Scientist: This site on Psychrobacter DNA polymerase III subunit chi mixes aromatic rings and prolines with exposed loop backbone. How does a binder cover the greasy parts while satisfying the polar ones?

The target is: MQISFYVLGERYMKHDATAASTVSAVNAEAVLNFVCRLTQTVLNKSEHSLVIIDDQTDRLRELDEQLWSFDATSFIPHTLISDDHDDQVTADKLSAPVTLLSSLPQSFDGVVLNLAPTALPLSKSGTLPERVLEIITPDEVSKQQGRDKYRAYRDLGFELIYYPIN

The starting minibinder is: GKIEIQNIVLENKDGRLYTLEEADKVVEEEARKLNLEYLSYEDAKSEDGYGKRSYRYRAKDGSASYTAFARVGSPGTLNIEIVKR

Predicted complex (target, then binder):
Amino acid sequence: MQISFYVLGERYMKHDATAASTVSAVNAEAVLNFVCRLTQTVLNKSEHSLVIIDDQTDRLRELDEQLWSFDATSFIPHTLISDDHDDQVTADKLSAPVTLLSSLPQSFDGVVLNLAPTALPLSKSGTLPERVLEIITPDEVSKQQGRDKYRAYRDLGFELIYYPIN
Amino acid sequence: GKIEIQNIVLENKDGRLYTLEEADKVVEEEARKLNLEYLSYEDAKSEDGYGKRSYRYRAKDGSASYTAFARVGSPGTLNIEIVKR
């Protein structure tokens, strides 16, 4: 099972030209657009369903709207599962090709796009996803989270691949 | 799990906006061709100006589940995705 790290370059940062320091912030709109385009690519090239995981409800709601509207001539069919439900969703209950939720469904063997800050709770003794996709933004917080995820997945023995996105 | 996706796009030259009622008719016709039983529909929130509807169906022979998705609100375009699993 392969873990793919999409490492976003500096064009995904905003720079405040009036600031006295070199501090910059992640361009969340650009990152969401990348996530929508990556999702579209995965669906076009794969027969597998996709799950997108994020522990921040506000980001999931924004992604929900962007998947409908990021492109004027197309959309990505999807469902958002609310945090208000029972925590454990099973893969056989998923009805859409893309599902947005806060935790990994039981027995899911499709593609997982992880937007949460920690590595997925994977076990080689259980059902594994077909692939795991990770996004690293150029800020130091995301880079540190990426190093921690890398170590966690490496210690579990998964194959790790890096895709620099300039 | 494995899925199959069929895309349906209708267009017009005058930029007229399609309605969800027009989307319903297209989905219903495709469901008839595929011999599907209608189950339900659900609307998504329309804070971005788009009309958004999902439809649940099942094959009458029990072989598969189908979900259709429609978006209206793009000038001159109706987009429908039909997903079999």

Colleague: Every structure and outcome here is computed, and none comes from an assay. The binder lays its strands across target W68, F75, P77 and P97, while its N-terminus hydrogen-bonds to the backbone of target E47 and S49. Each design is compared with the parent sequence, the best one so far.

Scientist: What do the binder mutations F69->T, R71->M and I80->R do together?

Colleague: On strand 4, F69 touches target W68, F75, P77, A96 and P97, and R71 hydrogen-bonds to target backbone. I80, on strand 5, grazes target F75. The design is a much poorer predicted binder, with no reliable placement, and the mutations share the suspicion.

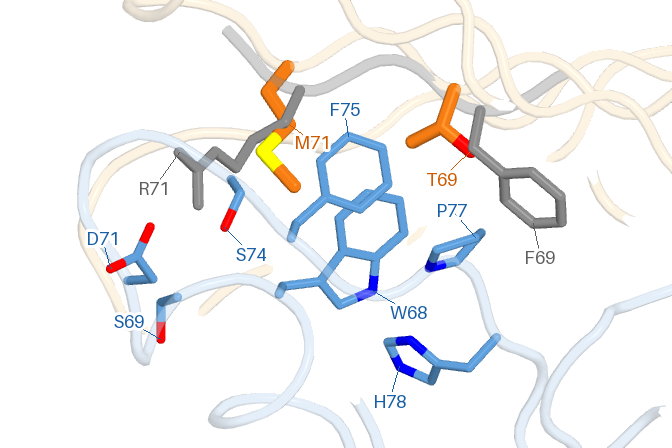
R71->M and F69->T overlaid on the parent pose near target W68, F75 and P77, with old side chains gray, new ones orange and target residues blue. Throughout, dashed lines are the polar contacts of just the one model drawn; the text follows the consensus of the predictions, so the two can differ.

Scientist: And R71->N alone?

Colleague: R71 bonds to the backbone of target W68, D71, A72 and S74, and lies against W68 and F75. The modelled interaction gets far weaker, leaving no dependable pose. Asparagine is probably too short to span those groups.

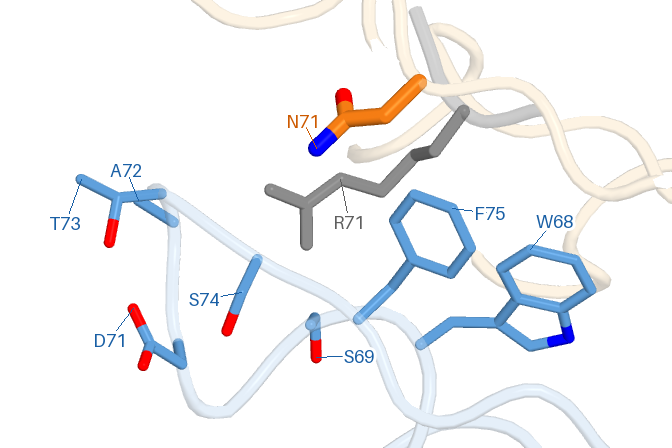
R71->N beside target W68, D71, A72 and S74.

Scientist: What about K52->N, on strand 3?

Colleague: K52 rests on target W68. The mutation is predicted to weaken binding greatly, and no clear pose emerges. Lysine's long hydrocarbon stem likely covers the ring in a way a short amide cannot.

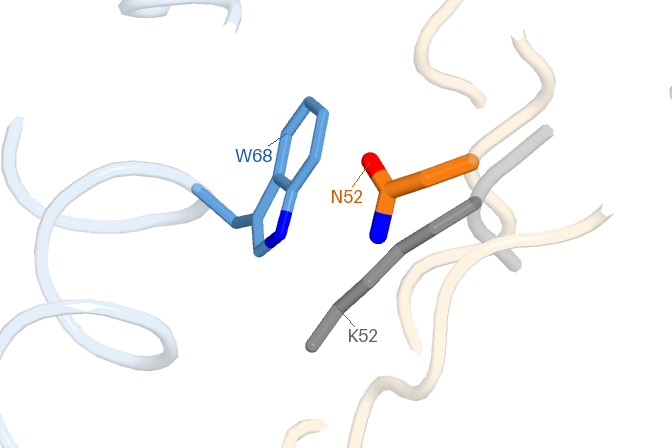
K52->N beside target W68.

Scientist: How does R71->Y fare?

Colleague: It replaces the arginine bridging target backbone from W68 to S74, and gives a much poorer predicted binder that cannot be placed confidently. Presumably a rigid ring with one hydroxyl cannot reproduce arginine's several hydrogen bonds.

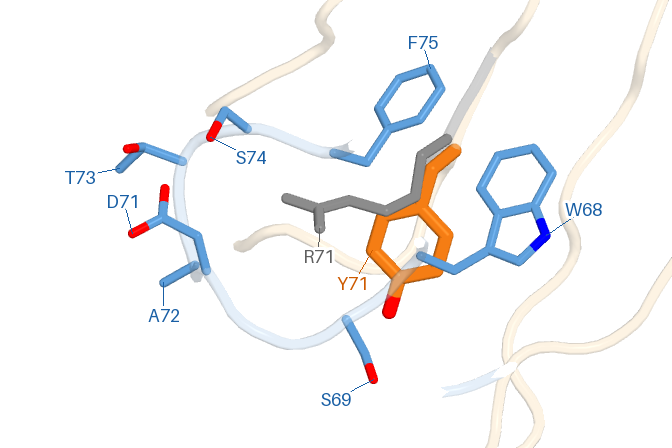
R71->Y overlaid on the parent pose near target W68, A72 and F75.

Scientist: And E81->V, on strand 5?

Colleague: E81 lies against target F75 and P77. The mutation is predicted to strengthen binding and enters the parent sequence. Valine touches the same pair, probably sparing the cost of burying a charge, and its branched shape suits a strand. Elsewhere, binder F69 gains target H78, while binder I5 loses target P97.

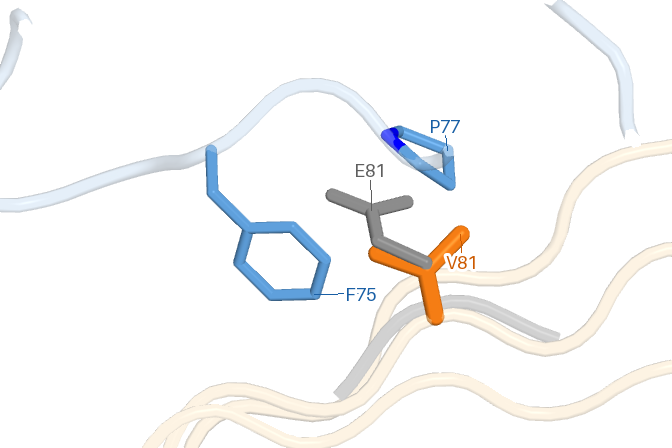
E81->V against target F75 and P77.

Scientist: What happens with K2->Q, S46->L and Y50->M?

Colleague: K2, in the N-terminal loop, forms a salt bridge with target E47. S46, on strand 2, skims target E65, and Y50, on strand 3, contacts target S69. The modelled interaction gets much weaker, with no settled pose. Losing the salt bridge may contribute, but its effect isn't isolated.

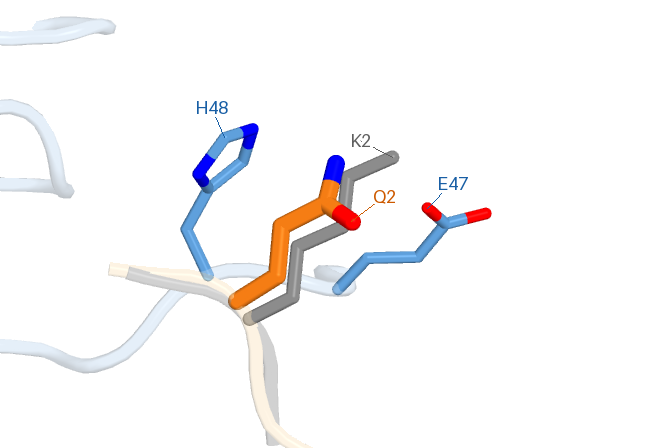
K2->Q near target E47 and H48.

Scientist: What about the binder loop mutation S74->E?

Colleague: The serine hydrogen-bonds to the backbone of target A72. Predicted binding is about unchanged, so the parent sequence stays. Glutamate rests against A72 instead, and a new salt bridge from binder K52 to target E65 may offset the lost bond.

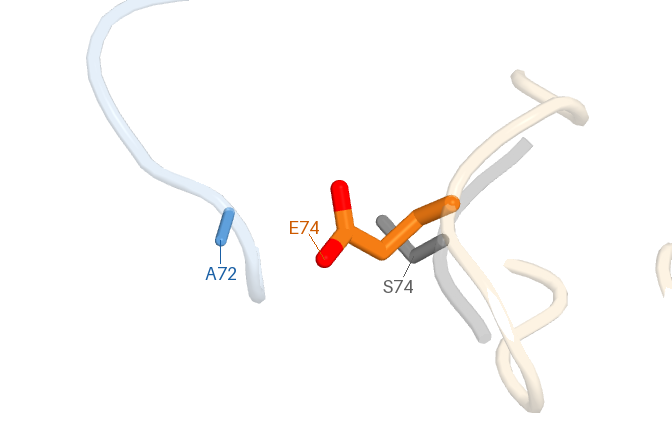
S74->E beside target A72.

Scientist: What do T67->H, S74->L and R85->Y do?

Colleague: Binder T67 on strand 4, S74 in the loop and R85 on strand 5 bond to the backbone of target S95, A72 and L94, respectively. The modelled interaction gets much weaker, with no reliable pose, possibly because those bonds are lost together.

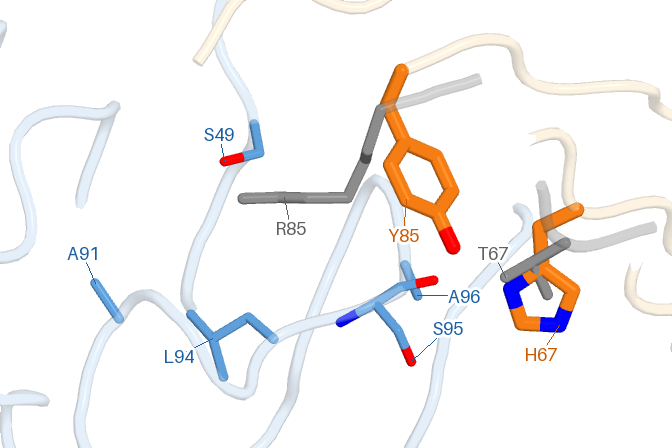
R85->Y and T67->H near target L94, S95 and A96.

Scientist: And S74->M?

Colleague: Replacing the binder's loop serine, bonded to target A72, makes a poorer predicted binder. Methionine leans on A72 as glutamate does, while binder D48 loses its contacts with target S69. Perhaps nothing compensates for the missing hydrogen bond this time.

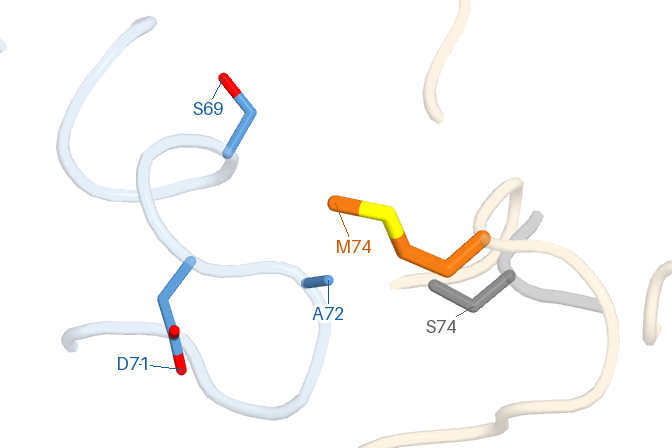
S74->M near target S69, D71 and A72.

Scientist: How do R53->M, F69->H and R71->A fare?

Colleague: R53, on strand 3, grazes target W68, F69 covers the target's aromatic and proline patch, and R71 holds the neighbouring backbone. The modelled interaction gets weaker. M53 makes no lasting contact, H69 loses target W68 and H78, and A71 keeps only target F75. Those losses plausibly matter, though the contacts don't explain why the drop is milder than with R71 mutated alone.

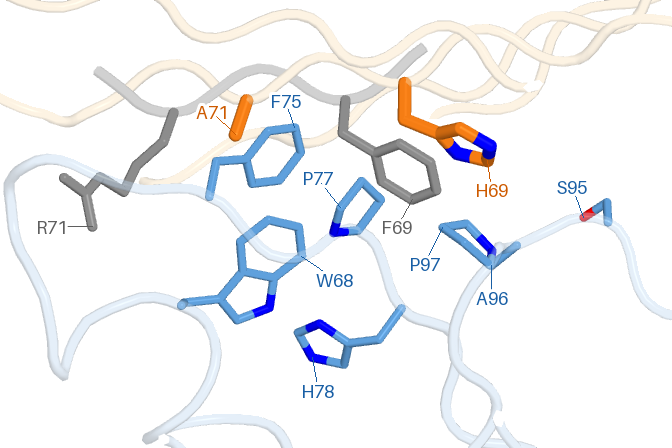
F69->H and R71->A near target W68, F75, P77 and P97.

Scientist: What does R71->W do?

Colleague: It replaces the arginine that bonds to the backbone around target A72, and is predicted to weaken binding sharply. No trustworthy pose remains. Tryptophan offers bulk but only one side-chain donor, likely a poor match for this backbone.

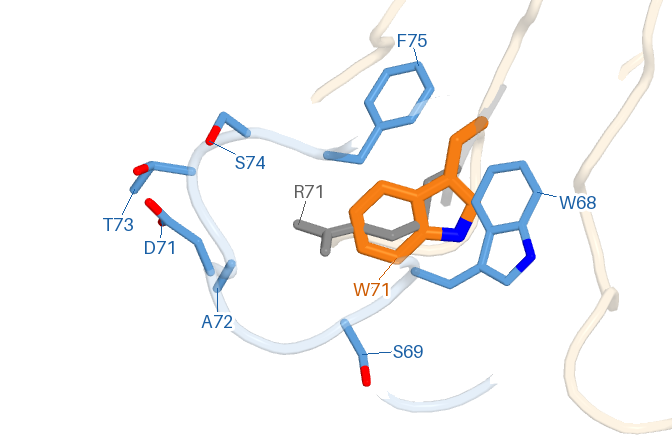
R71->W near target W68, D71, A72 and F75.

Scientist: And G1->H, E47->N and R71->M?

Colleague: The backbone of terminal G1 bonds to target S49 and D109, binder loop residue E47 brushes target E65, and R71 bonds as before. This is a far poorer predicted binder, of uncertain placement. Methionine's lack of side-chain donors is a plausible cause, though the other mutations may contribute.

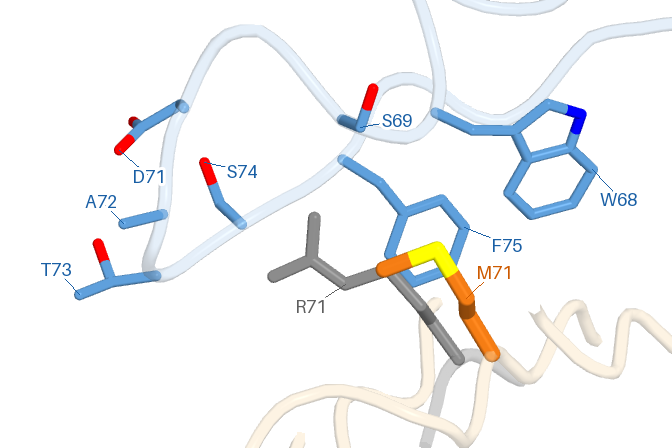
R71->M near target W68, A72 and S74.

Scientist: What about D48->S, Y50->R and F69->R?

Colleague: Loop residue D48 hydrogen-bonds to target S69, Y50 touches that serine too, and F69 sits on the nonpolar patch. The modelled interaction gets far weaker, without a credible pose. Burying a charge at binder position 69 could be costly, but the effects cannot be separated.

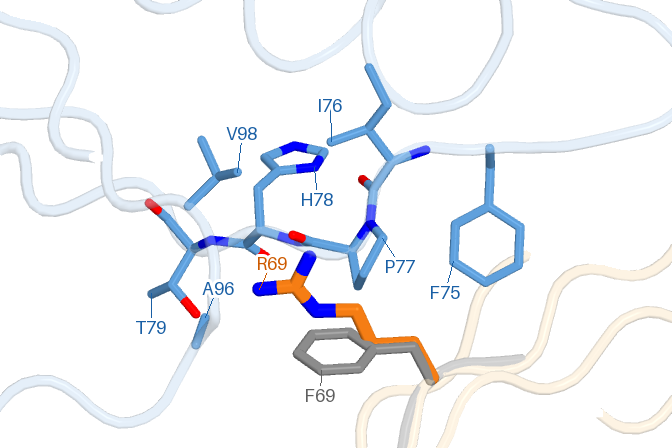
F69->R overlaid on the parent pose near target F75, P77 and A96.

Scientist: How does K52->M fare?

Colleague: K52 lies on target W68. The design is a much better predicted binder and becomes the parent sequence. Methionine reaches target W68, F75 and P77, and binder S46 and Y50 also settle onto W68. Taken with the asparagine result, this suggests the position needs length and does best without charge.

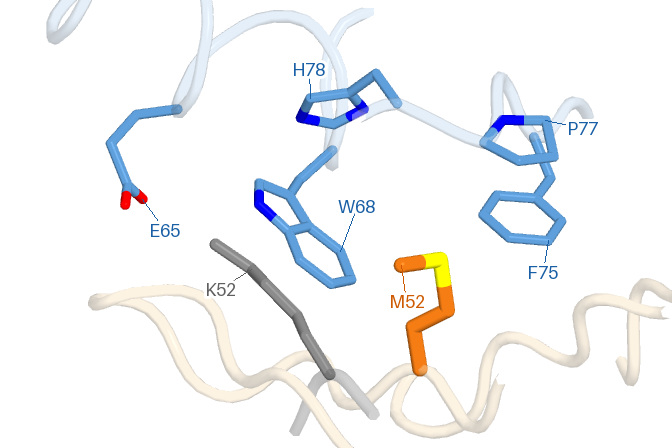
K52->M among target W68, F75 and P77.

Scientist: And G51->S, S74->E and T77->I?

Colleague: G51, on strand 3, grazes target W68, binder S74 bonds to target A72, and T77, on strand 5, has no stable contact. The modelled interaction gets stronger, and all three carry forward. S51 still only grazes, E74 touches target A72, and I77 covers target A72 and T73. Binder N79 gains a bond to target T73's backbone, although binder F69 and V81 lose target F75. Since S74->E alone is neutral in an earlier parent sequence, isoleucine's packing is a plausible but unproven explanation.

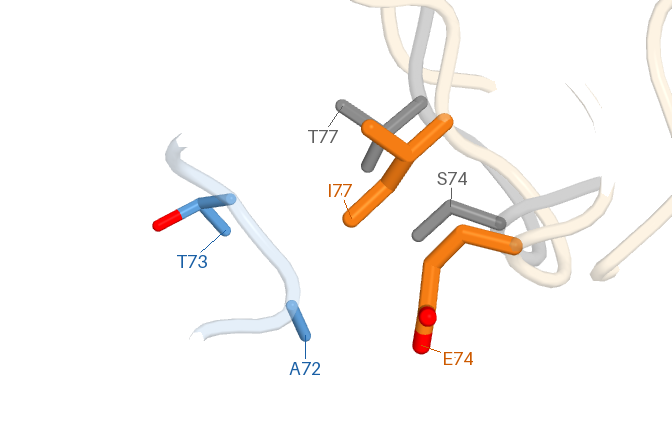
S74->E and T77->I beside target A72 and T73.

Scientist: What does F69->D do?

Colleague: F69 now contacts target P77, A96 and P97. The mutation is predicted to weaken binding greatly. Aspartate retains only P77, probably leaving nonpolar surface uncovered while putting a charge beside it.

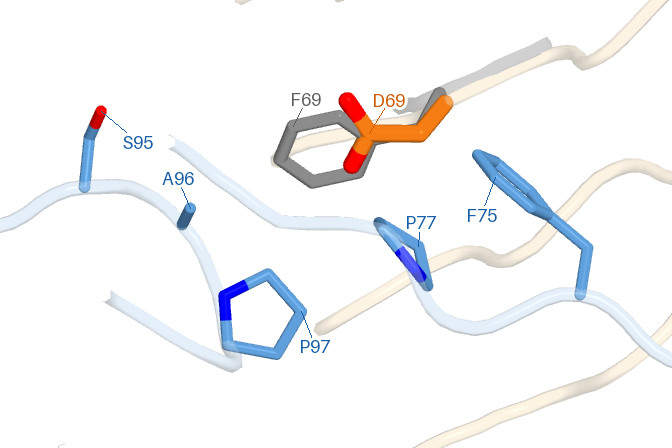
F69->D near target P77, A96 and P97.

Scientist: What about S46->I, R71->L and V81->W?

Colleague: S46 touches target W68, R71 bonds to the backbone of target W68 and A72, and V81 rests on target P77. The result is a much poorer predicted binder. I46 keeps target W68, L71 touches target W68 and F75, and W81 spreads over target L43, F75, I76, P77 and P97. The added packing may not repay arginine's lost bonds, or tryptophan may crowd the interface.

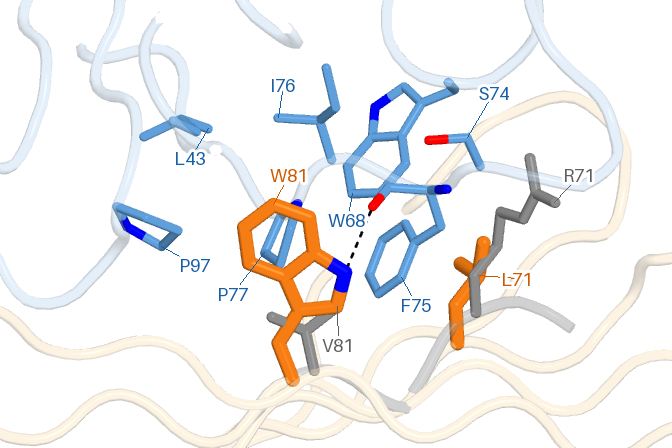
V81->W and R71->L near target L43, W68, F75 and P77.

Scientist: And R56->Q, on strand 3?

Colleague: R56 hydrogen-bonds to target S95. Predicted binding stays about level, and the parent sequence is kept. Glutamine scarcely reaches S95, suggesting that bond contributes little.

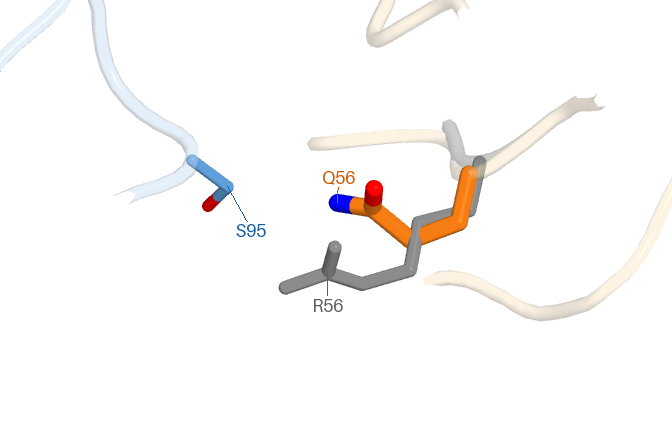
R56->Q beside target S95.

Scientist: Which design comes out best overall?

Colleague: The one carrying E81->V, K52->M, G51->S, S74->E and T77->I, a far better predicted binder than the start, with a confidently modelled interface.

Its sequence is: GKIEIQNIVLENKDGRLYTLEEADKVVEEEARKLNLEYLSYEDAKSEDGYSMRSYRYRAKDGSASYTAFARVGEPGILNIVIVKR

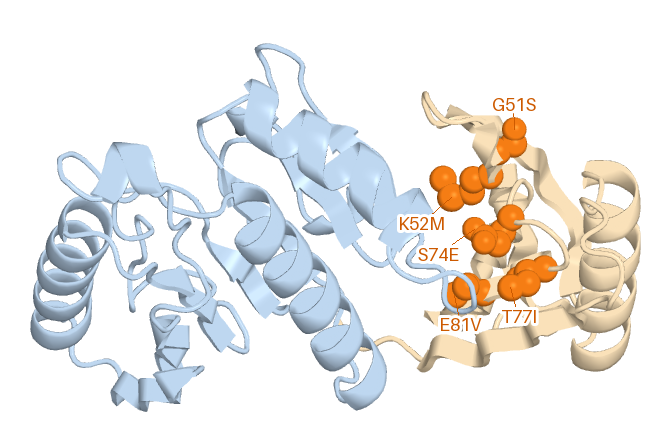
The final complex, with the target pale blue, the binder pale orange and side chains that differ from the start as orange spheres.

Scientist: So what does this target want from a binder?

Colleague: The predictions favor arginine at binder position 71, bonding to the backbone around target W68 and A72, beside a nonpolar core: methionine at 52, phenylalanine at 69 and valine at 81, together covering target W68, F75, P77 and P97. Isoleucine at 77 may extend that cover, while 74 tolerates glutamate and 56 tolerates glutamine. They disfavor replacing R71, putting a short polar residue at 52, or placing charge against the target's prolines.